The target is a DUF448 domain-containing protein from Helicobacter, possibly a single domain of it. Its site combines a helical stretch, where polar and charged side chains lie among hydrophobic ones, with neighboring strands and loops. The binder is an antibody Fv, and numbering runs sequentially along each chain shown. All structures here are computed models, and the outcomes are predictions drawn from them rather than measurements.

Target sequence: MCVACRGRFLQHTLQRFQVTQNTLCVFSGVGRSFYICAQCYQDPKALRGVMKRYNIQQITESKGV

Starting heavy and light chains: VH: EVQLVQSGAEVKKPGSSVKVSCKASGGSFSDSAFSWVRQAPGQGLEWMGVILLFIDNANYAQKFQGRVTITADESTSTAYMELSSLRSEDTAVYYCARSDGSSSLLLYWGQGTLVTVSS VL: NFMLTQPHSVSESPGKTVTISCTRSSGDIRMVYVQWYQQRPGSAPTTVIYENSKRPSGVPDRFSGSIDSSSNSASLTISGLKTEDEADYYCQSSEKFVYYVVFGGGTKLTVL

This is the structural model for those sequences.
């Protein structure tokens, strides 16, 4: 389920993320994670809402450690 | 109403740099994204990059990585694009385009700035 | 990495309906948004459709946008064609999880 829009999608249509040191990262394979759909990732209001909810200050396309 | 007004036409020599400005009015500047798109004579639209003010991030098309820098100044509500190491094939009309907080990064367009690169 | 493919040109008579296609080469077109831009000769582009099917203020409702998942394509439909609709039309979409924009090659619409 996308944490922004609460939409349910096939797992391959979502991106799995984690937060490391207040940075949104691609999931590294361990720890807590959540999913964001591509449309919500592209939506400034939706993405900013996720950033506020998870205390995210930065976004990177790298995997978390 | 969102409006974008770009700086005037420029004539540049090969090897120099150009910096085009895009002054925005209306809407929330900090909730916006600004893209730069160019169009060579008789050609289609070519995306150069974006600055995403709503998340303090920028991304550039691979073709322009290392030559283009996109910046913004909130105090003047102005976005900038600087293209370095100019070549004759960089002759084009350069457009800025802006979001309004929607997922459309290029919702509103400036009037265009002609940059001519010639010896 | 993906491409958006449009027909090079389309034509139709005033008062009729035209549809311009935009096919995405890879990745599911439903996962991101498609925009459409109109560019009249000598003018800057203007947005006629954003977020697949929405119209900006001032764009007449004879402009509509749609998505077809089976062909992985978007369409711009213009009904009640007017001579002023003669322009180049570009579709645009993005990568899914990278802020990276791609335009289609453009379609010249002639109103005969």
């Amino acid at each position: 389920m996308c944490v922004a829009c609460r939409g349910r999608f096939l797992q391959h249509t979502l991106q799995r993320f984690q937060v490391t040191q207040n940075t949104l990262c691609v999931f590294s394979g361990v720890g807590r994670s959540f999913y964001i759909c591509a449309q919500c990732y592209q939506d400034p209001k939706a993405l900013r809402g996720v950033m506020k909810r998870y205390n995210i200050q930065q976004i990177t396309e790298s995997k978390g450690v | 109403e969102v409006q974008l007004v770009q700086s005037g036409a420029e004539v540049k020599k090969p090897g120099s740099s150009v910096k085009v400005s895009c002054k925005a009015s209306g809407g929330s500047f900090s909730d916006s994204a600004f893209s730069w798109v160019r169009q060579a004579p008789g050609q289609g639209l070519e995306w150069m990059g974006v600055i995403l003010l709503f998340i303090d991030n920028a991304n550039y098309a691979q073709k322009f990585q290392g030559r283009v820098t996109i910046t913004a100044d909130e105090s003047t509500s102005t976005a900038y694009m600087e293209l370095s190491s100019l070549r004759s094939e960089d002759t084009a009309v350069y457009y800025c385009a802006r979001s309004d907080g929607s997922s459309s990064l290029l919702l509103y367009w400036g009037q265009g700035t002609l940059v001519t690169v010639s010896s | 990495n993906f491409m958006l493919t449009q027909p090079h040109s389309v034509s139709e008579s005033p008062g009729k309906t035209v549809t311009i296609s935009c096919t995405r080469s890879s990745g599911d077109i439903r996962m991101v948004y498609v925009q459409w831009y109109q560019q009249r000769p000598g003018s800057a582009p203007t947005t006629v459709i954003y977020e697949n099917s929405k119209r900006p203020s001032g764009v007449p409702d004879r402009f509509s946008g749609s998505i077809d998942s089976s062909s992985n394509s978007a369409s711009l439909t213009i009904s009640g064609l007017k001579t002023e609709d003669e322009a180049d039309y570009y579709c645009q979409s993005s990568e899914k999880f990278v802020y990276y924009v791609v335009f289609g090659g453009g379609t010249k619409l002639t109103v005969l």

At the start, light Phe97 in CDR-L3 lies against target Leu14, Gln15, Phe17, Ile36, Cys37, Ala38 and Tyr41, while its loop neighbors hydrogen-bond to target Tyr41 and Gln42. Heavy Phe54 and Ile55 in CDR-H2 cover target Pro44, Leu47, Met51 and Ile59, and heavy Asp31 forms a salt bridge with target Arg48. Each design below adds one substitution to the best design so far and is compared with it.

Heavy p.Asp31Glu, in CDR-H1, is computed to be neutral. Glutamate carries the same charge on a longer side chain and preserves the salt bridge with target Arg48. Elsewhere, light Val98 gains a backbone hydrogen bond to target Gln42, and light Phe97 loses contact with target Ile36. The flexible arginine apparently accommodates either acid, and the starting design stays in place.

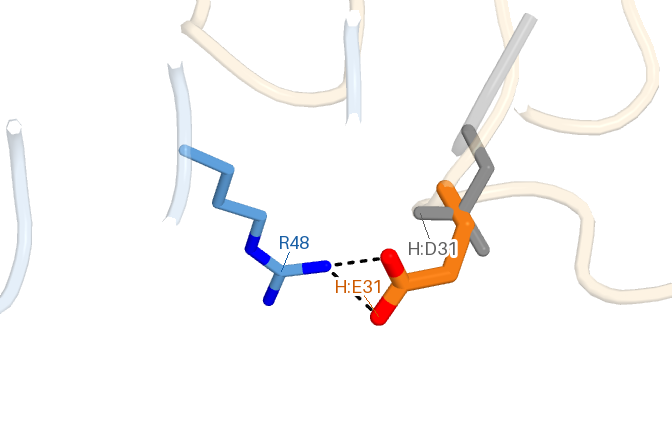
Heavy p.Asp31Glu beside target Arg48, with the old side chain in gray, the new one in orange and the target residue in blue. Throughout, dashed lines are the polar contacts of just the one model drawn; the description keeps to bonds found in a majority of the models.

Light p.Val32Ile, in CDR-L1, is expected to leave affinity about the same. Valine only grazes target Gln39, whereas the larger isoleucine rests against target Ala38. The changes at light Val98 and Phe97 seen in the previous design recur. A little extra hydrophobic contact seems to count for little here, and valine is retained.

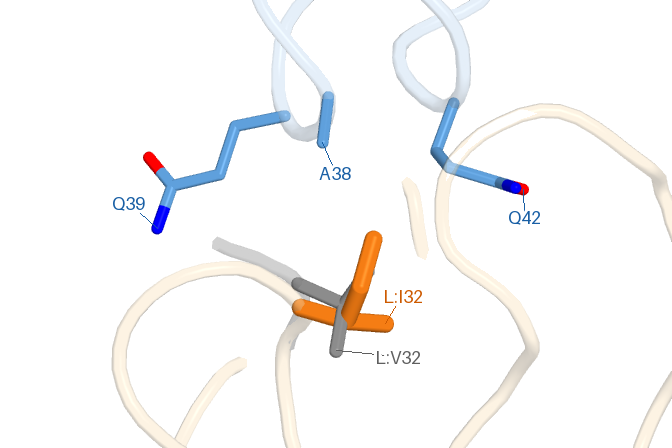
Light p.Val32Ile with target Ala38, Gln39 and Gln42.

Heavy p.Ser103Ala, in CDR-H3, is computed to be favorable. Serine makes only glancing contact with target Gln42, Asp43 and Pro44, but with alanine the main chain hydrogen-bonds to the backbone of target Gln42. Heavy Ser104 also gains a hydrogen bond to that glutamine, although light Arg30 loses its bond to target Gln39 and light Val98 leaves target Glu61. A methyl group cannot form hydrogen bonds, so the benefit is probably indirect: removing the hydroxyl may let the loop settle closer. The substitution is carried forward.

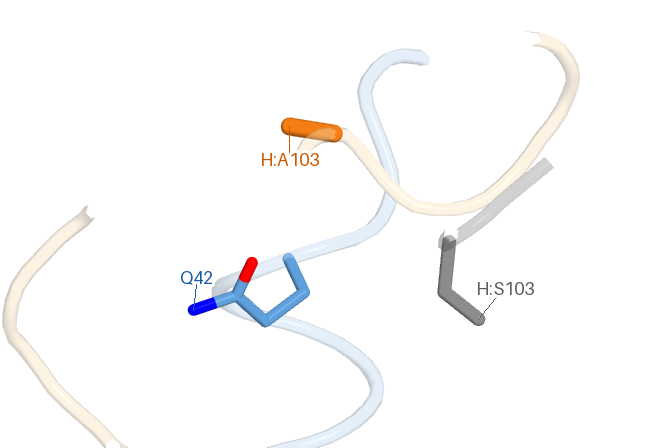
Heavy p.Ser103Ala at target Gln42, with the old binder superimposed on the new pose.

Heavy p.Ser104Lys, at the adjacent position, is expected to reduce affinity sharply. Serine hydrogen-bonds to target Gln42, while the lysine design yields no reliable model of the complex, so its contacts cannot be described. A long, charged side chain plausibly fails to fit where a small hydroxyl meets the glutamine. Serine stays.

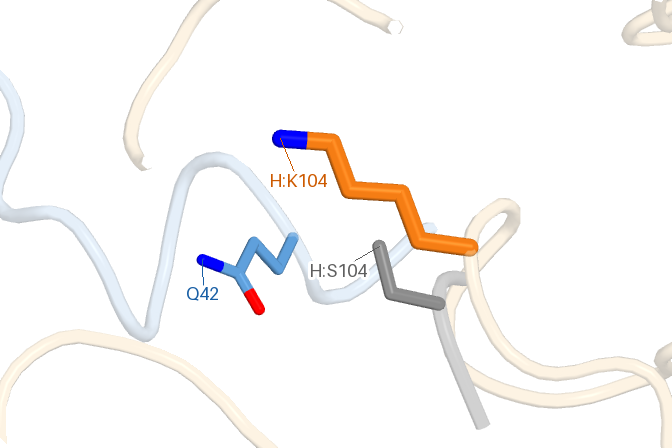
Heavy p.Ser104Lys with target Gln42.

Light p.Asp28Ala, in CDR-L1, makes no appreciable computed difference. Aspartate brushes target His12, and alanine has no persistent partner; elsewhere, light Phe97 picks up contact with target Thr13. The carboxylate appears to contribute little from the rim of the interface, and the substitution is not kept.

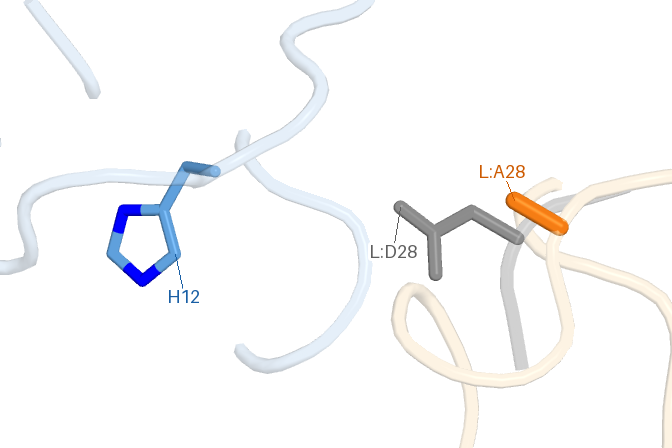
Light p.Asp28Ala near target His12.

With heavy p.Ser102Phe, in CDR-H3, predicted affinity is essentially unchanged. Serine scarcely reaches target Gln42, whereas the phenyl ring spreads over target Gln39, Gln42 and Asp43. Light Val98 regains target Glu61, but light Lys96 loses its backbone hydrogen bond to target Gln42. Covering polar groups with a nonpolar ring may cost about as much in lost hydration as it returns in packing. The best design so far stands.

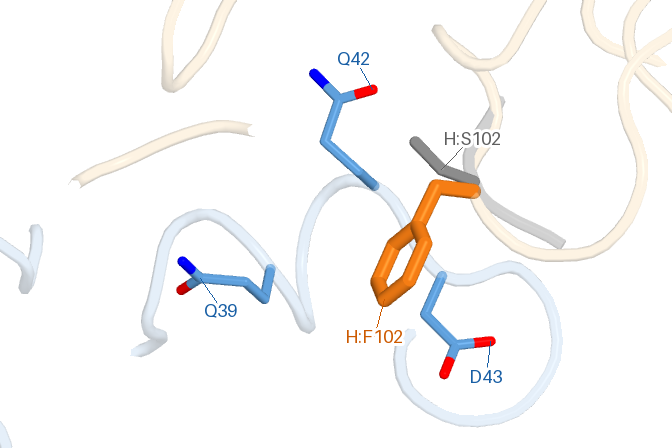
Heavy p.Ser102Phe with target Gln39, Gln42 and Asp43.

Heavy p.Gly101Thr, in the same loop, is expected to enhance affinity. Glycine skims target Gln42 and Pro44, and threonine adds only an equally faint contact with target Asp43. The clearer changes lie elsewhere: heavy Phe54 settles against target Arg48 as heavy Ser30 loses its backbone hydrogen bond to it, and light Val98 gains a backbone hydrogen bond to target Gln42 and contact with target Glu61. A β-branched residue restricts the backbone far more than glycine does, so it may steady the loop in a suitable shape. Threonine is carried forward alongside heavy Ala103.

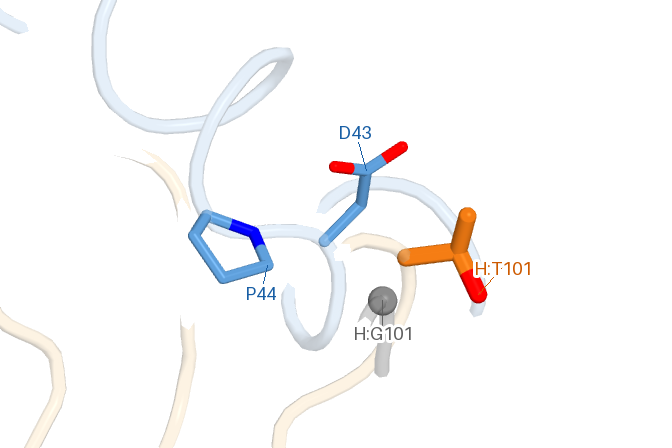
Heavy p.Gly101Thr near target Asp43 and Pro44.

Heavy p.Ala33Lys, in CDR-H1, is computed to be unfavorable. Alanine sits just within reach of target Pro44, while lysine extends to hydrogen-bond with the backbone of target Gln42. However, heavy Ala103 and Ser104 both lose their bonds to that residue. At target Arg48, the backbone bond from heavy Ser30 returns and the packing of heavy Phe54 is lost. The lysine seems to displace a better arrangement than it supplies, so alanine remains.

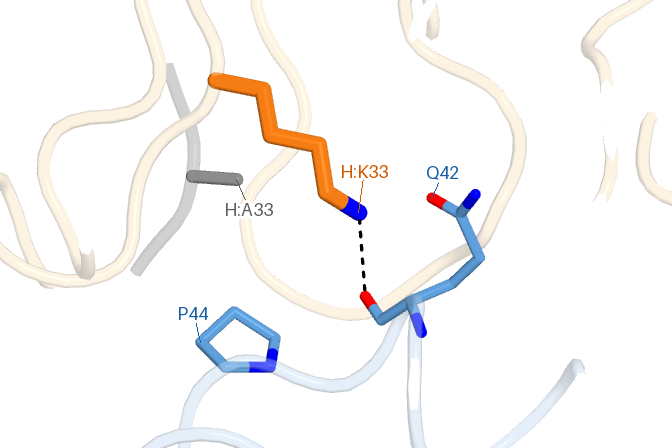
Heavy p.Ala33Lys with target Gln42 and Pro44.

Heavy p.Ala103Leu is expected to reduce affinity. Leucine keeps the main-chain hydrogen bond with target Gln42 and adds packing against target Gln42 and Pro44, so the contacts alone do not explain the result. Since alanine outranks both serine and leucine, the position may prefer a side chain that is both small and nonpolar. Alanine is retained.

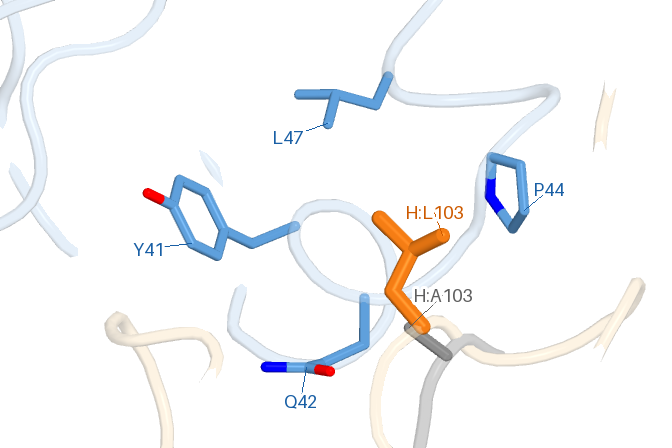
Heavy p.Ala103Leu among target Tyr41, Gln42, Pro44 and Leu47.

Light p.Lys96Thr, in CDR-L3, is computed to be neither favorable nor unfavorable. Both residues lie against target Ala38 and hydrogen-bond through their backbone to target Gln42, though light Val98 loses contact with target Glu61. A main-chain bond can survive a change of side chain, which probably explains why the charge is dispensable. The substitution is set aside.

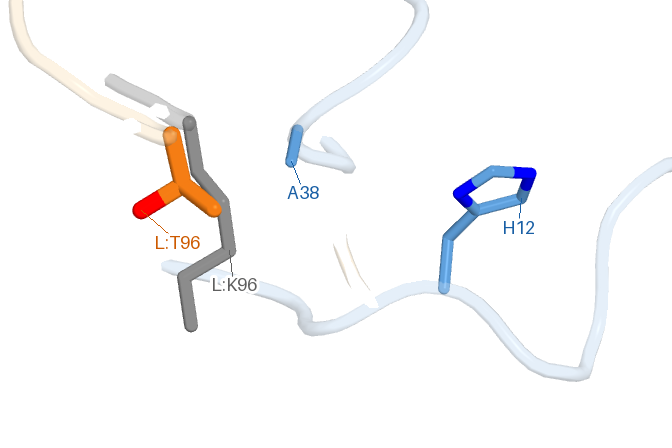
Light p.Lys96Thr with target His12 and Ala38.

For heavy p.Phe54Arg, in CDR-H2, the expected affinity is about the same. Phenylalanine rests on target Arg48, and arginine contacts both that residue and target Pro44. Heavy Ile55 gains packing against target Leu47 and Arg48, but the salt bridge from heavy Asp31 disappears, as does the hydrogen bond between heavy Ser104 and target Gln42. Added packing and lost polar interactions may roughly cancel. Phenylalanine stays.

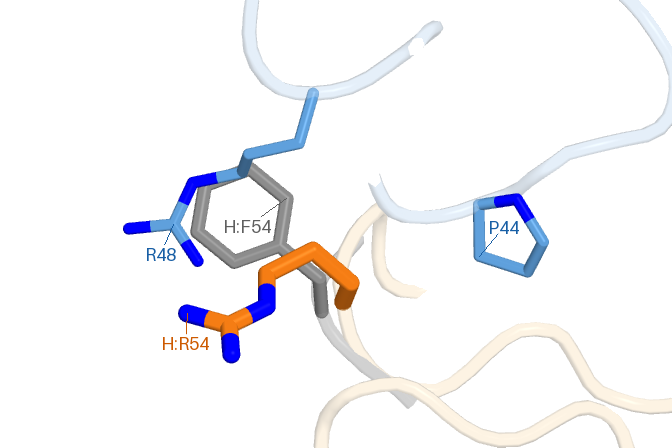
Heavy p.Phe54Arg with target Pro44 and Arg48.

Light p.Tyr99Phe, in CDR-L3, is computed to be neutral. Removing the hydroxyl removes a hydrogen bond to the backbone of target Tyr41, but the ring still meets target Tyr41 and Gln42 and now reaches Leu47. Heavy Ser30 gains a hydrogen bond to target Arg48, heavy Asp31 touches target Lys45, and light Val98 parts from target Glu61. The hydroxyl seems expendable while the ring remains packed. The best design so far keeps tyrosine.

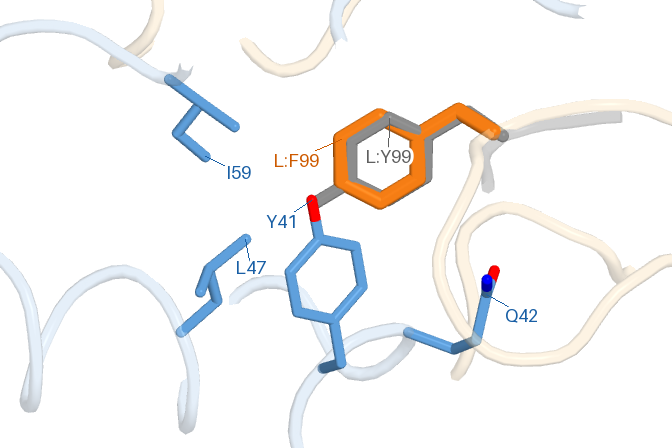
Light p.Tyr99Phe among target Tyr41, Gln42, Leu47 and Ile59.

Light p.Phe97Val, in the same loop, is computed to be strongly unfavorable. Phenylalanine nestles among target Thr13, Leu14, Gln15, Phe17, Cys37, Ala38 and Tyr41; with valine, the binder cannot be placed on the target with confidence. Although also hydrophobic, valine is probably too short to fill this space, which suggests that the ring serves as an anchor. The substitution is rejected.

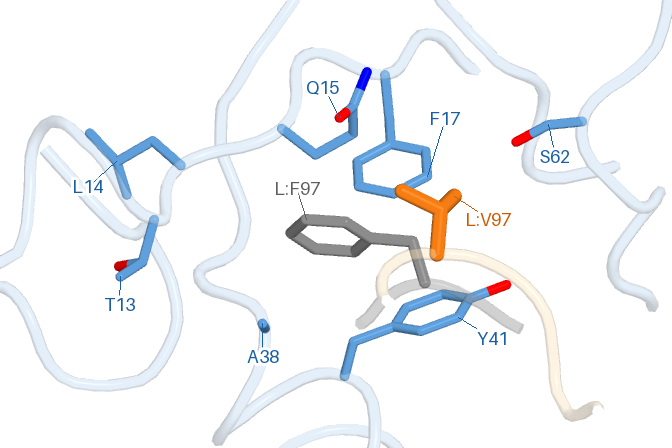
Light p.Phe97Val with target Thr13, Leu14, Gln15, Phe17, Ala38, Tyr41 and Ser62.

Heavy p.Leu53Pro, in CDR-H2, is expected to enhance affinity. Neither residue makes lasting contact with the target, but the neighbors gain some: heavy Ile55 meets target Gln58, and heavy Asp56 forms a main-chain hydrogen bond with the backbone of target Gln57. Heavy Asp31 also reaches target Lys45, while light Val98 loses target Glu61. Proline limits backbone rotation and may hold CDR-H2 in a shape that matches the opposing target loop. It is carried forward with heavy Thr101 and Ala103.

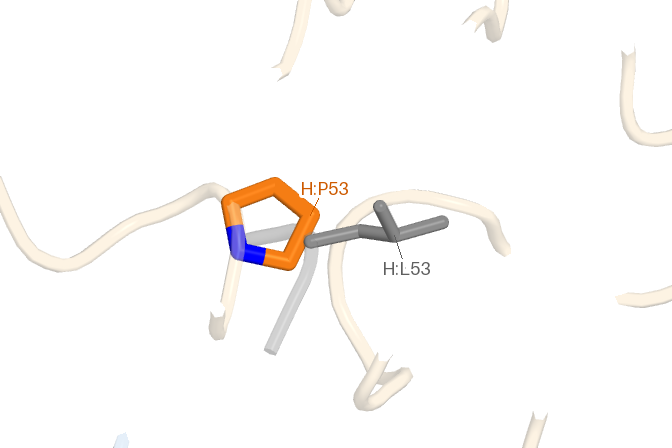
Heavy p.Leu53Pro, with no target residue near enough to be drawn.

Light p.Tyr100Gln, in CDR-L3, has little effect on predicted affinity. Tyrosine leans on target Val65, whereas glutamine finds no stable partner. Hydrogen bonds from heavy Asn59 to target Ser62 and from light Glu95 to target Gln42 also lapse. The end of the target chain may be too mobile for contacts there to contribute much. Tyrosine is retained.

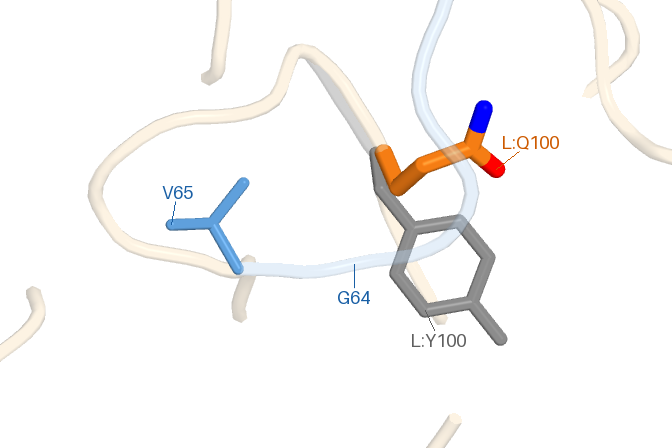
Light p.Tyr100Gln near target Gly64 and Val65.

Light p.Met31Leu, in CDR-L1, is computed to be neutral. In the best design so far, methionine only grazes target Thr13, and leucine makes no consistent contact. There is apparently little to lose in this exchange of similarly sized hydrophobic residues, and methionine stays.

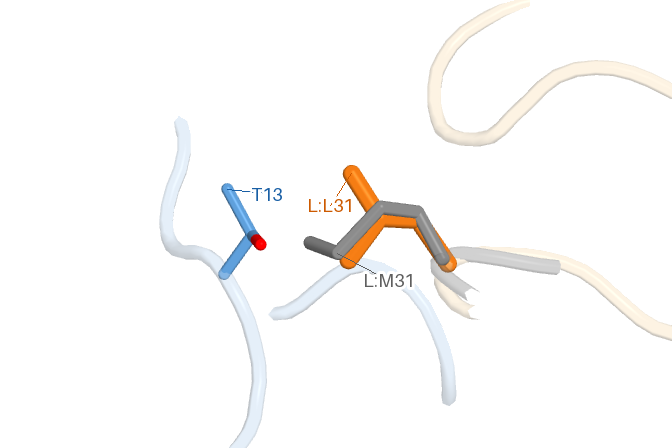
Light p.Met31Leu near target Thr13.

Light p.Phe97Tyr is expected to leave affinity much as it is. The ring still lies against target Gln15, Phe17, Cys37, Ala38 and Tyr41, losing Thr13 and Leu14, and tyrosine adds hydrogen bonds to the target backbone at Gln15, Ile36 and Ala38. Those bonds may only repay the cost of taking a hydroxyl out of water. Taken with the valine result, this suggests that a large ring is what the position needs. Phenylalanine remains.

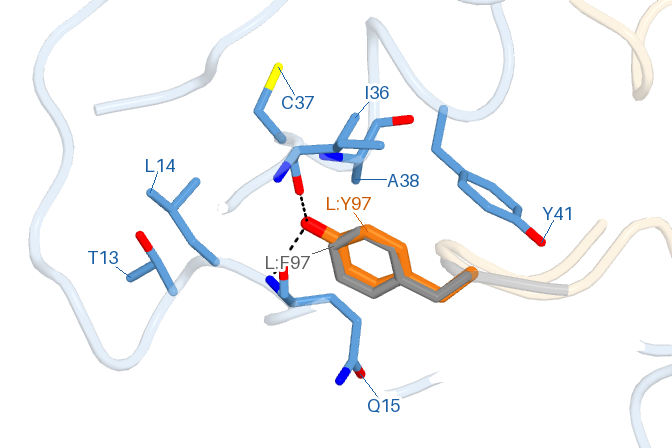
Light p.Phe97Tyr among target Thr13, Leu14, Gln15, Ile36, Cys37, Ala38 and Tyr41.

Heavy p.Ser30Trp, in CDR-H1, brings no clear computed change. Serine makes marginal contact with target Arg48, while the indole lies against it. Light Val98 recovers target Glu61, and heavy Asn59 loses its bond to the backbone of target Ser62. Aromatic rings often pair well with arginine, but this one, already engaged by heavy Asp31 and Phe54, may have little more to offer. The substitution is not adopted.

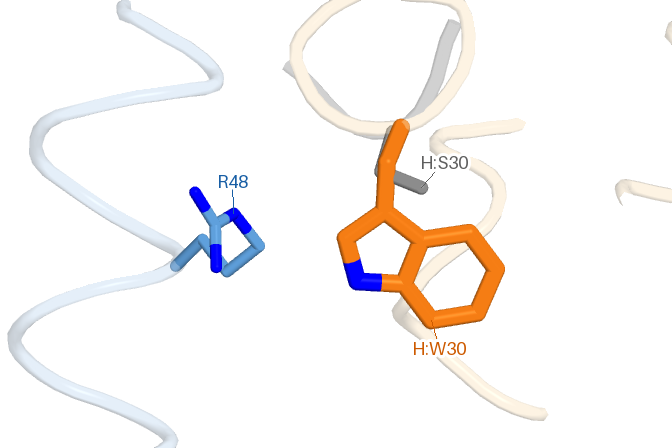
Heavy p.Ser30Trp beside target Arg48.

The best design overall is heavy p.Leu53Pro + p.Gly101Thr + p.Ser103Ala, with the light chain unchanged. It is computed to be far more favorable than the start, and its interface is modeled with moderate confidence.

Final heavy and light chains: VH: EVQLVQSGAEVKKPGSSVKVSCKASGGSFSDSAFSWVRQAPGQGLEWMGVILPFIDNANYAQKFQGRVTITADESTSTAYMELSSLRSEDTAVYYCARSDTSASLLLYWGQGTLVTVSS VL: NFMLTQPHSVSESPGKTVTISCTRSSGDIRMVYVQWYQQRPGSAPTTVIYENSKRPSGVPDRFSGSIDSSSNSASLTISGLKTEDEADYYCQSSEKFVYYVVFGGGTKLTVL

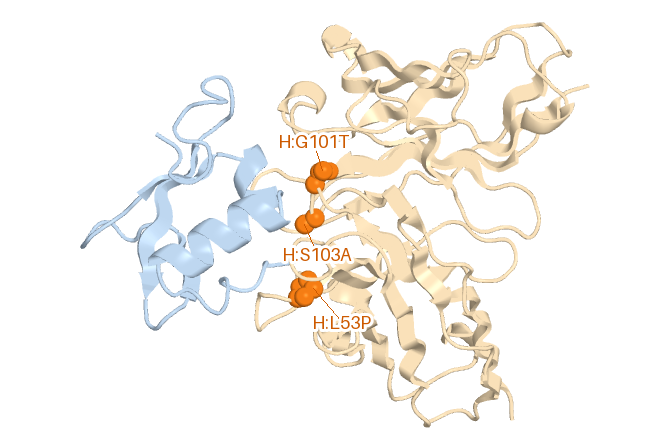
The whole final complex, with the target in pale blue, the binder in pale orange and the side chains that differ from the start as orange spheres.

The predictions favor a binder that places an aromatic ring, phenylalanine or tyrosine, at light position 97, against target Gln15, Phe17, Cys37, Ala38 and Tyr41. They also favor a network of hydrogen bonds around target Gln42, supplied by the CDR-L3 backbone, the main chain of a small, nonpolar alanine at heavy 103, and serine at heavy 104. Further along the site, either acid at heavy 31 pairs with target Arg48, while heavy Phe54 and Ile55 cover the hydrophobic surface from target Pro44 to Ile59, although arginine is tolerated at heavy 54. Either phenylalanine or tyrosine at light 99 serves against target Tyr41. Behind these contacts, proline at heavy 53 and threonine at heavy 101 are preferred, probably because they shape their loops.

The substitutions to avoid, on the same predictions, are shrinking light 97 to valine, enlarging heavy 103 to leucine, and bringing lysine toward target Gln42 from heavy 33 or 104. Extra aromatic bulk at heavy 30 or 102 and the modest changes tried in CDR-L1 offer no expected gain in affinity.